The starting design is a nanobody directed at a DUF433 domain-containing protein from the Bacteroidota/Chlorobiota group.

Target: MLTLSVVTPEKKKQIGLTDMNEWQKRITINPDQCGGRPCIRGLRIRVIDILDLLAAGLNQDEILDELPDLEKEDILAALKYASKKLDHPVIAA

Starting design: QVQLVESGGGLVQAGGSLRLSCAASGSIFPGSLAGWYRQAPGKQRELVATISKKGRTNYADSVKGRFTISRDNAKNTVYLQMNSLKPEDTAVYYCRHFDRAGGYLAFYWGQGTQVTVSS

The predicted pose of the binder on its target:
């Protein structure tokens, strides 16, 4: 017996892809905000601002003190977004 | 225009103390996040200490218990009290401020002050 669609896209989301995509909901790209750069939940906080703070040696608690509109999950989302954007070949081979 | 002016560096014998100051001009930093970094000859610049808007402090392991960062927001000045200095602390020390005026994060460096610890 052949079934055409045993696993639907919604079922794949429920199994684990919704958990894997929660960080994506925190990233907003609006051409009228932040110069169209990726930002956090429509705030005037760019993903690169968070990365630059981390690269400056600041821990999460210090970043949250400075940017009180952020949540801990936003910092993780910024890291995940950057990781996914770099997951591609730079040199064509 | 933002300017950060470090002072308080100099030559000191091992075991001695120095207090660095970083004065910000123009009242542009109303208690925003600040930090001290250092760069020894031939080495990369490294974080030494930070103080957050809420007064949370953090220190590099190499200076914990010996250095204390503090601030006086009325004077727009951040301090680094350096006690029990070691020759390994010899470096140019830079203060750094983080500013959100105008809606973007901007980072500012001072010009640096030399600290030399003789054995």
């Amino acid at each position: 017996m052949l079934t055409l669609s045993v696993v639907t896209p919604e079922k794949k989301k429920q199994i684990g892809l919704t958990d894997m995509n929660e960080w994506q909901k925190r990233i907003t790209i609006n051409p009228d905000q932040c110069g169209g750069r990726p930002c956090i939940r429509g705030l005037r906080i760019r993903v690169i601002d968070i990365l630059d703070l981390l690269a400056a040696g600041l821990n999460q608690d210090e970043i949250l003190d400075e940017l009180p509109d952020l949540e801990k999950e936003d910092i993780l989302a910024a890291l995940k977004y950057a990781s996914k954007k770099l997951d591609h070949p730079v040199i064509a081979a | 225009q933002v300017q950060l002016v470090e002072s308080g560096g100099g030559l000191v014998q091992a075991g001695g103390s120095l207090r660095l100051s970083c004065a910000a001009s123009g009242s542009i930093f109303p208690g925003s996040l600040a930090g001290w970094y250092r760069q020894a000859p031939g080495k990369q610049r490294e974080l030494v200490a930070t103080i957050s808007k809420k007064g949370r402090t953090n220190y590099a392991d190499s200076v914990k218990g010996r250095f204390t960062i503090s601030r006086d927001n009325a004077k727009n000045t951040v301090y680094l009290q350096m006690n029990s200095l070691k020759p390994e602390d010899t470096a140019v020390y830079y203060c750094r401020h983080f500013d959100r005026a105008g809606g973007y994060l901007a980072f500012y460096w001072g010009q640096g002050t030399q600290v030399t610890v003789s054995s």

Both chains are numbered sequentially, without an antibody scheme, and residues are the binder's unless assigned to the target. All structures and outcomes here are unverified computational predictions.

CDR1 and CDR2 sit against target L58 and an acidic helix bearing E62, D65 and E66. CDR3 lies across target R44, R46, D49, L53 and L67, while framework Y37 and L47 meet target A56 and G57. This design is the first lead, and each variant is built on and compared with the current lead.

## Variant 1

S32V/R56T replaces a serine that grazes target E66 and an arginine that packs on target D61 and pairs with D65. The expectation is that these edits weaken binding. No reliable pose emerges, perhaps because threonine cannot supply the salt bridge.

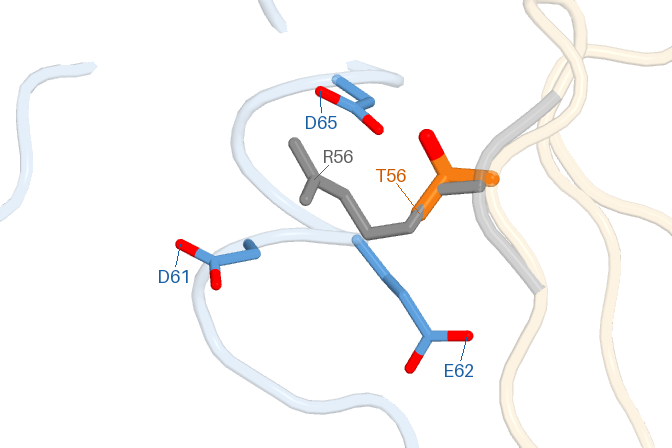
R56T laid onto the earlier pose near target D61, E62 and D65, with the old side chain gray, the new one orange and target residues blue. Only one of the repeated predictions is pictured each time, with dashes for its possible hydrogen bonds; the text counts only contacts that most of the models share.

## Variant 2

S32G/G103R/Y104Q changes S32 again, along with G103, which brushes target R44, and Y104, which rests on target R46. With these edits, the binder is predicted to underperform the current lead. Its placement is uncertain, though an arginine beside two target arginines could be repelled.

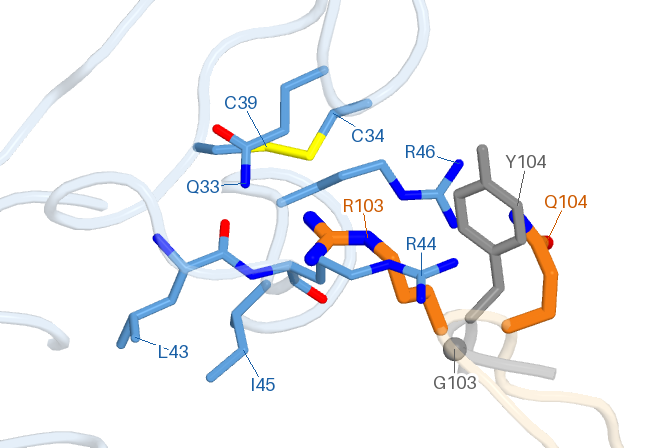
G103R/Y104Q laid onto the earlier pose near target R44, I45 and R46.

## Variant 3

S32P/F107I alters the serine near target E66 and the ring lying on target D52 and L53. Under these edits, modelled binding is worse. There is no dependable pose to explain why.

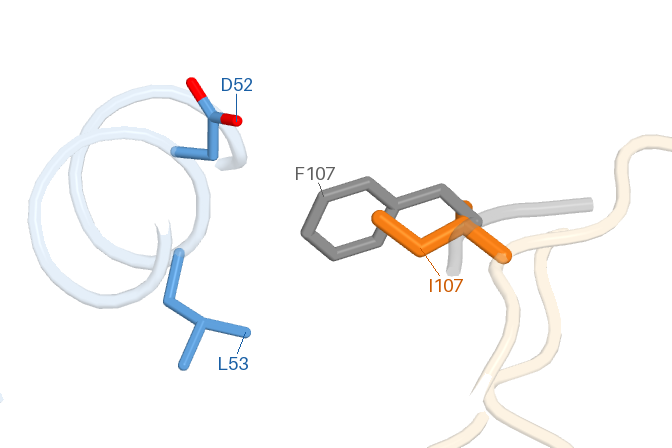
F107I laid onto the earlier pose beside target D52 and L53.

## Variant 4

R56L/F107Y removes the arginine paired with target D65 and adds a hydroxyl to the ring on target D52 and L53. Predicted affinity turns out lower. The pose is again unresolved, and the missing positive charge is a plausible cause.

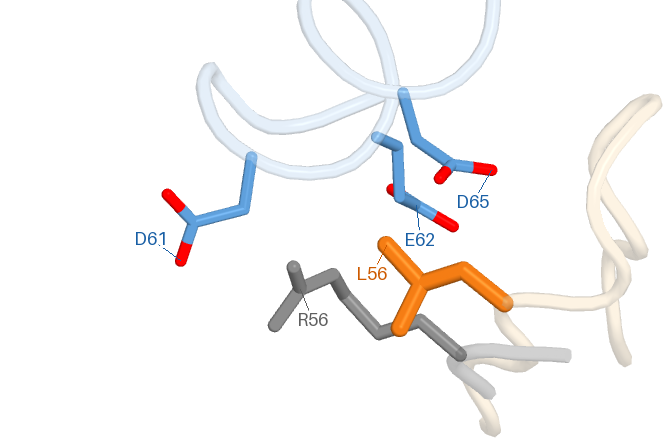
R56L with target D61, E62 and D65.

## Variant 5

In S52D/K53R/Y104F, the old serine hydrogen-bonds to target D65, the lysine to the backbone of target E66, and the tyrosine packs on target R46. These edits likely weaken predicted binding. No clear pose forms, possibly because D52 brings negative charge to an acidic helix. The starting design remains the lead.

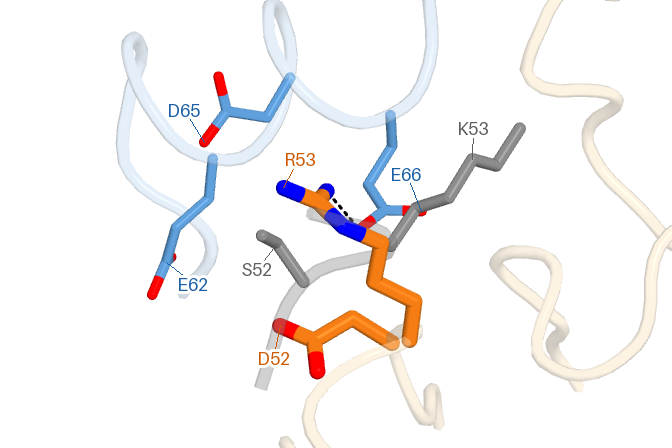
S52D/K53R with target E62, D65 and E66.

## Variant 6

S32H/S52T/R100Y replaces the serines at target E66 and D65 and an arginine lying on target L67. With these edits, the binder is expected to outbind the current lead, and all three are carried forward.

The pose shifts. Y100 packs on target I45, L67, P68 and D69 and hydrogen-bonds to D69. T52 moves onto target L58, while H32 still only grazes target E66. K54 gains a salt bridge to target D65, and Y37 loses its bond to the target backbone. The tyrosine's fit to a largely nonpolar loop probably helps, although no edit is isolated.

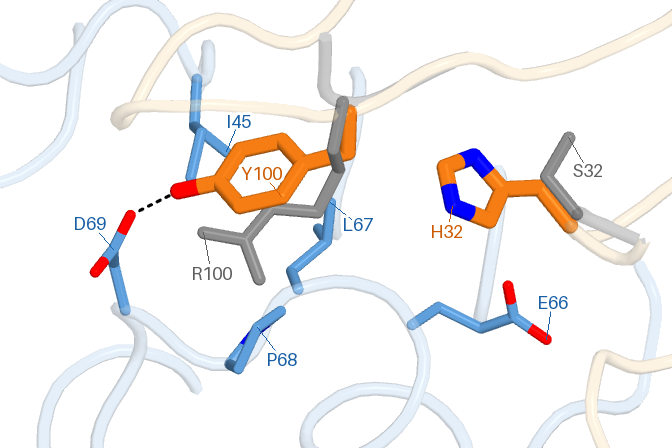
S32H/R100Y with target I45 and E66 to D69, the old binder laid onto the new pose.

## Variant 7

L33D/Y104L changes a leucine that packs on target L58 and E66, with a backbone bond to E66, and a tyrosine now on target R44. Under these edits, computed binding is far worse. No trustworthy pose remains. Aspartate probably suits neither the target's leucine nor its glutamate.

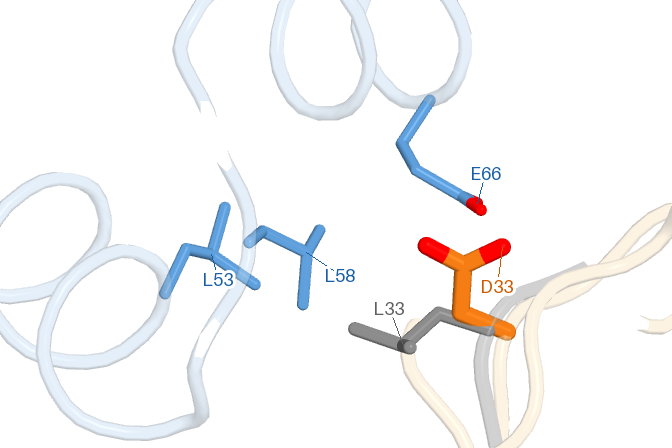
L33D laid onto the earlier pose near target L53, L58 and E66.

## Variant 8

K53N/R56Y/N58I alters three CDR2 residues that hydrogen-bond to the target backbone, at D65, G57 and A56 respectively. R56 now also pairs with target E62. Predicted affinity comes out lower. N53 keeps its bonds, but Y56 merely packs on target E62 and I58 on target G57 and L58. The added packing apparently fails to repay the lost polar contacts.

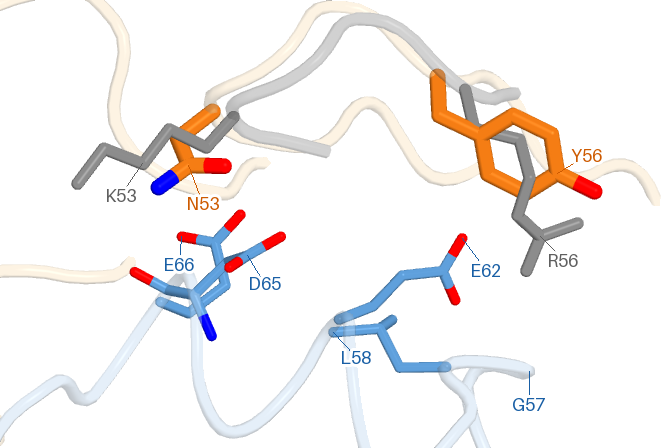
K53N/R56Y with target G57, L58, E62, D65 and E66.

## Variant 9

K53R/F98L/F107W replaces the lysine bonded to target D65 and E66, a ring on target L53, and another that barely reaches target D49. The expectation is that these edits strengthen binding, and they join the lead.

W107 hydrogen-bonds to target D49 and covers L53, L98 meets target L67, and R53 keeps only the backbone bond to target E66. An indole offers both a hydrogen-bond donor and a nonpolar face, which may suit this helix, though the credit is shared.

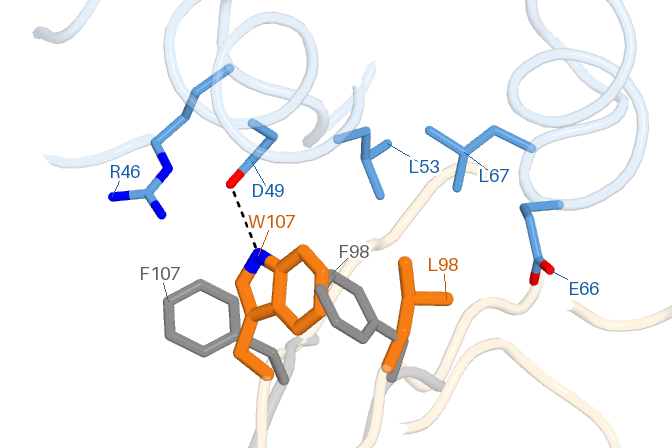
F98L/F107W with target R46, D49, L53, E66 and L67.

## Variant 10

L33F/N58K changes the leucine on target L58 and E66 and the asparagine bonded to the backbone of target A56. With these edits, the binder is predicted to track the current lead closely. F33 additionally reaches target L53 and A56, and K58 bonds to the backbone of target G57. The larger ring seems tolerated, but neither edit is kept.

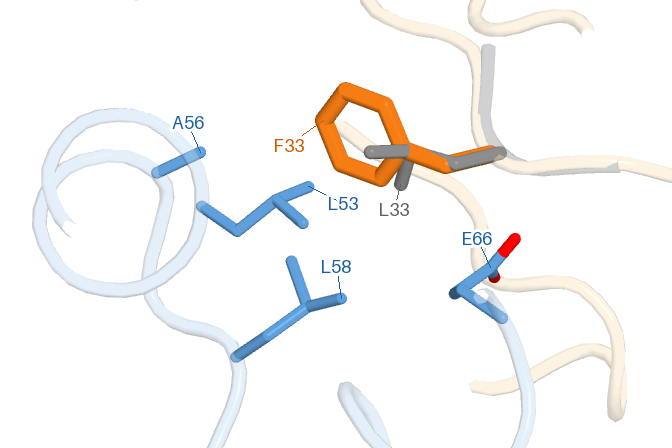
L33F with target L53, A56, L58 and E66.

## Variant 11

R53V/Y100L/Y104L replaces the residue bonded to target E66, the tyrosine spanning target I45 and L67 to D69, and the tyrosine on target R44. Under these edits, modelled binding is much worse. V53 keeps its backbone bond, but L100 touches only target L67, L104 hardly meets target R44, and G103 loses its bonds to target R44 and D69. The CDR3 grip appears to loosen.

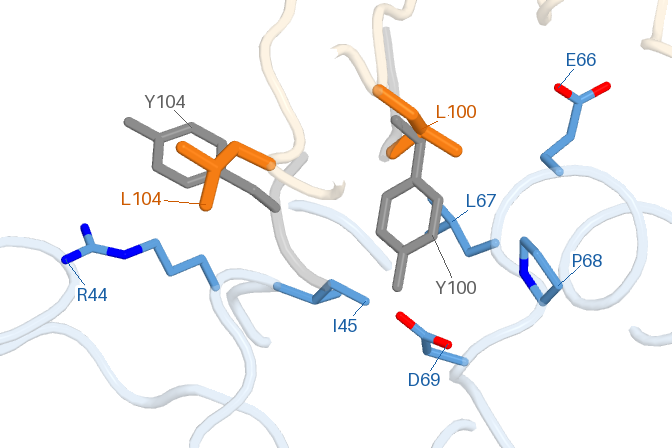
Y100L/Y104L with target R44, I45 and E66 to D69.

## Variant 12

L33N/W107F changes the leucine on target L58 and E66 and the tryptophan on target D49 and L53. Computed affinity turns out lower. The pose shifts, with F107 on target D52, L53 and A56 and N33 no longer packing on target E66. Losing the indole's bond to target D49 may contribute, as may the polar residue against target L58.

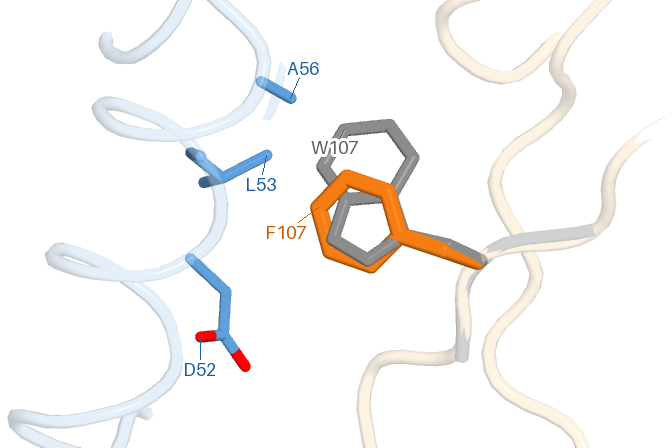
W107F with target D52, L53 and A56, the old binder laid onto the new pose.

## Variant 13

Y100R/G103R/L105F alters the tyrosine on the target's L67 to D69 loop and two residues bonded backbone to backbone with target R44. G103 also bonds to target D69, and L105 packs on target I45, D49 and L67. These edits are expected to weaken binding greatly. Neither arginine holds a stable contact, and F105 retains only target L67. This closely fitted stretch seems unable to accommodate the replacements.

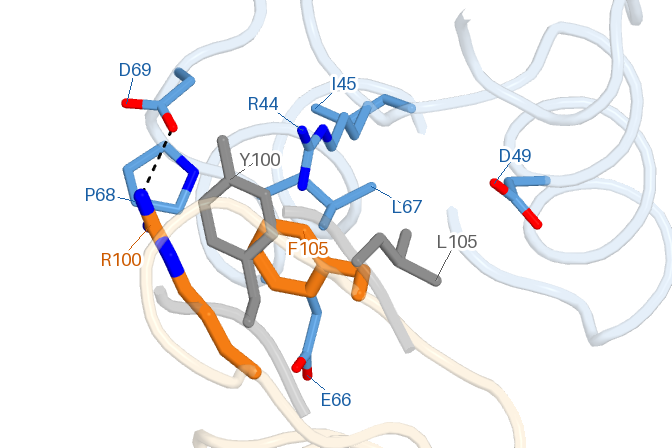
Y100R/L105F with target R44, I45, D49 and E66 to D69.

## Variant 14

F29D/G31N/Y104E changes two CDR1 residues with no lasting target contact and the tyrosine on target R44. With these edits, the binder is predicted to outbind the current lead, and they are retained.

D29 and N31 stay clear of the target, E104 packs on target R44, and H32 gains packing and a hydrogen bond with target E66. L98 leaves target L67, and G103 loses its bond to target D69. Glutamate may complement the arginine's charge, though no salt bridge appears, and the CDR1 edits could act indirectly.

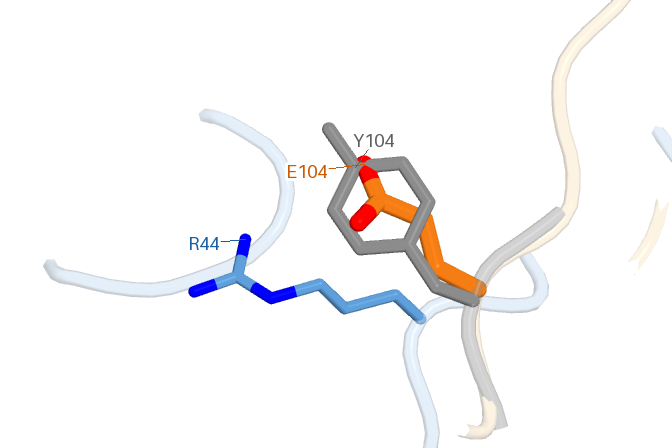
Y104E with target R44.

## Variant 15

N58L/A106T replaces an asparagine now just brushing target A56 and G57 and an alanine without steady contact. Under these edits, modelled binding is better, and both enter the lead. L58 packs on target G57, T106 stays off the target, and L98 settles on target L53. The gain may reflect modest extra packing, but the contacts explain little.

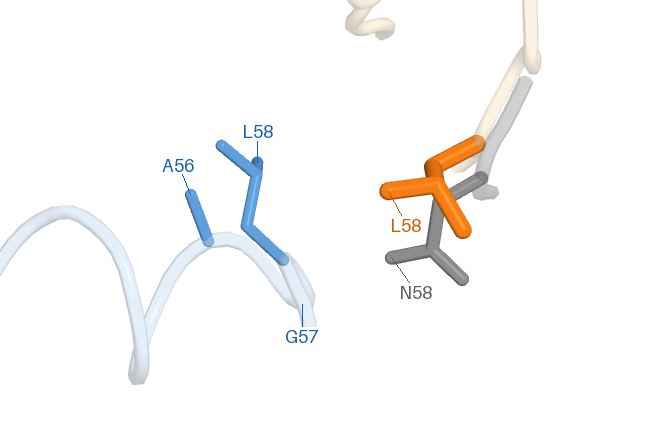
Binder N58L with target A56, G57 and L58.

## Variant 16

T52I/Y100I changes the threonine on target L58 and the tyrosine on target I45 and L67 to D69. Predicted affinity turns out far lower. I52 adds contact with target E62, but I100 keeps only target L67, and H32 lets go of target E66. Like leucine, isoleucine probably lacks the reach and hydroxyl this site favors.

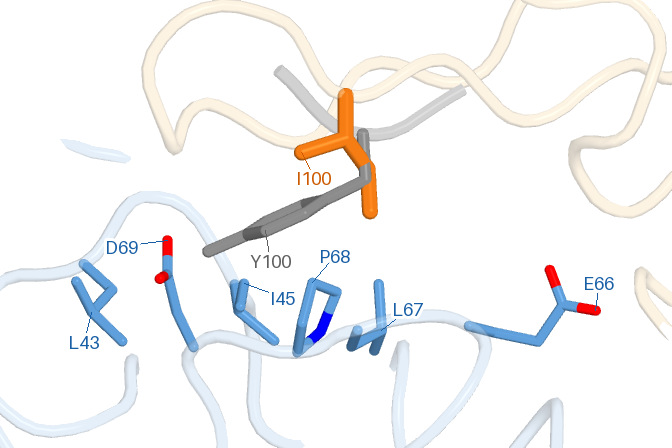
Y100I with target L43, I45 and E66 to D69.

## Variant 17

L58I/L98Y/Y100D alters the leucines on target G57 and L53 and the tyrosine bonded to target D69. The expectation is that these edits sharply weaken binding. I58 and Y98 keep the same partners, whereas D100 packs only on target L67 and sits close to target D69. Repulsion probably compounds the loss of the ring.

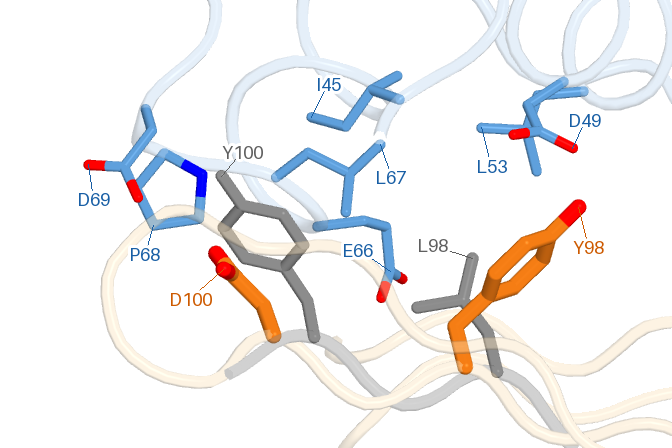
L98Y/Y100D with target I45, D49, L53 and E66 to D69.

## Variant 18

R56A/Y100K/G103D replaces the arginine bonded to target G57 and E62, the tyrosine on the target loop, and the glycine bonded to target R44. With these edits, the binder is predicted to fall far short of the current lead. K100 pairs with target D69 and D103 with target R44, while A56 barely reaches target E62. The new salt bridges apparently cannot replace the ring's packing, the backbone bond and the arginine's contacts.

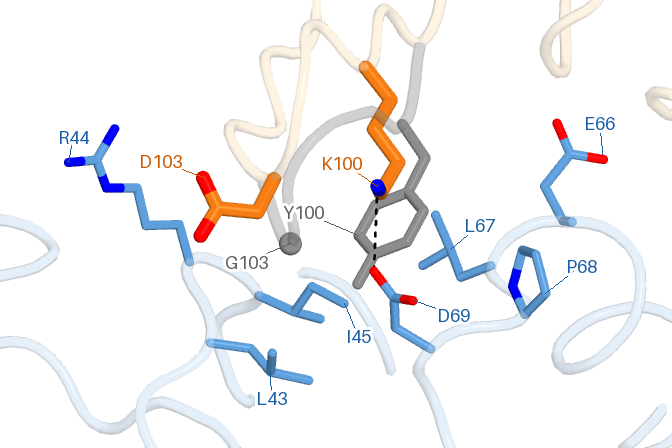
Y100K/G103D with target L43, R44, I45 and E66 to D69.

## Variant 19

R56L/L105Y changes the arginine at target G57 and E62 and the leucine holding target R44, I45, D49 and L67. Under these edits, computed binding is far worse. The pose shifts, and L56 scarcely touches target E62. Y105 occupies the target's I45 and L67 to D69 patch, losing the R44 bond, while R96 nears the like-charged target R46. The larger ring may displace CDR3 just as CDR2 loses its salt bridge.

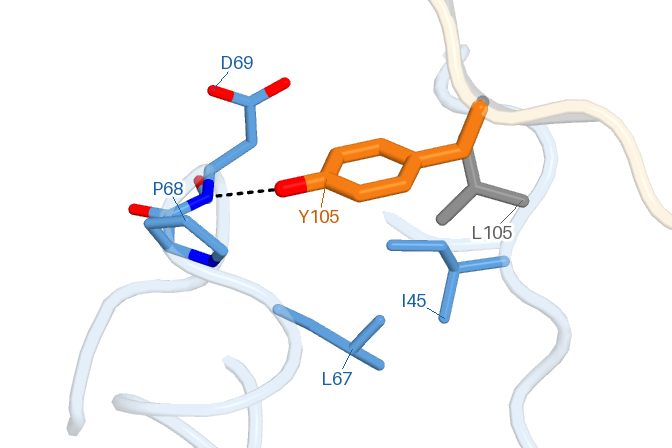
L105Y with target I45, L67, P68 and D69, the old binder laid onto the new pose.

## The resulting design

Variant 15 is the best overall, with a confidently modelled interface and predicted binding far better than the start's. It carries F29D/G31N/S32H/S52T/K53R/N58L/F98L/R100Y/Y104E/A106T/F107W.

Final design: QVQLVESGGGLVQAGGSLRLSCAASGSIDPNHLAGWYRQAPGKQRELVATITRKGRTLYADSVKGRFTISRDNAKNTVYLQMNSLKPEDTAVYYCRHLDYAGGELTWYWGQGTQVTVSS

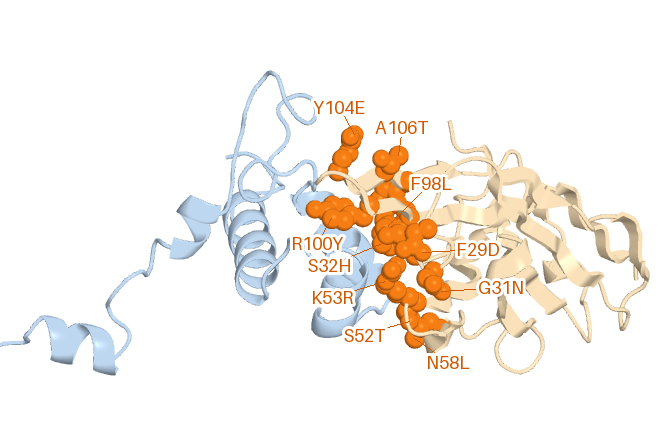
The final complex, with the target pale blue, the binder pale orange and side chains that differ from the start as orange spheres.

Because edits always came in groups, individual preferences are inferences. The predictions most consistently favor tyrosine at position 100, covering target I45, L67 and P68 and bonding to D69. Every variant replacing it, whether with an aliphatic or a charged residue, fares far worse. Nearby, they favor G103 and L105 for backbone bonds to target R44, accept glutamate at 104, and prefer W107 for target D49 and L53.

Along the target's acidic helix, they favor R56 paired with E62, K54 with D65, and H32 and R53 at E66. A hydrophobic residue at 33, with T52, covers target L58, while leucines at 58 and 98 add packing. The predictions disfavor removing R56, enlarging G103 or L105, making position 33 polar, and placing acidic residues at 33, 52 or 100, close to the target's own carboxylates.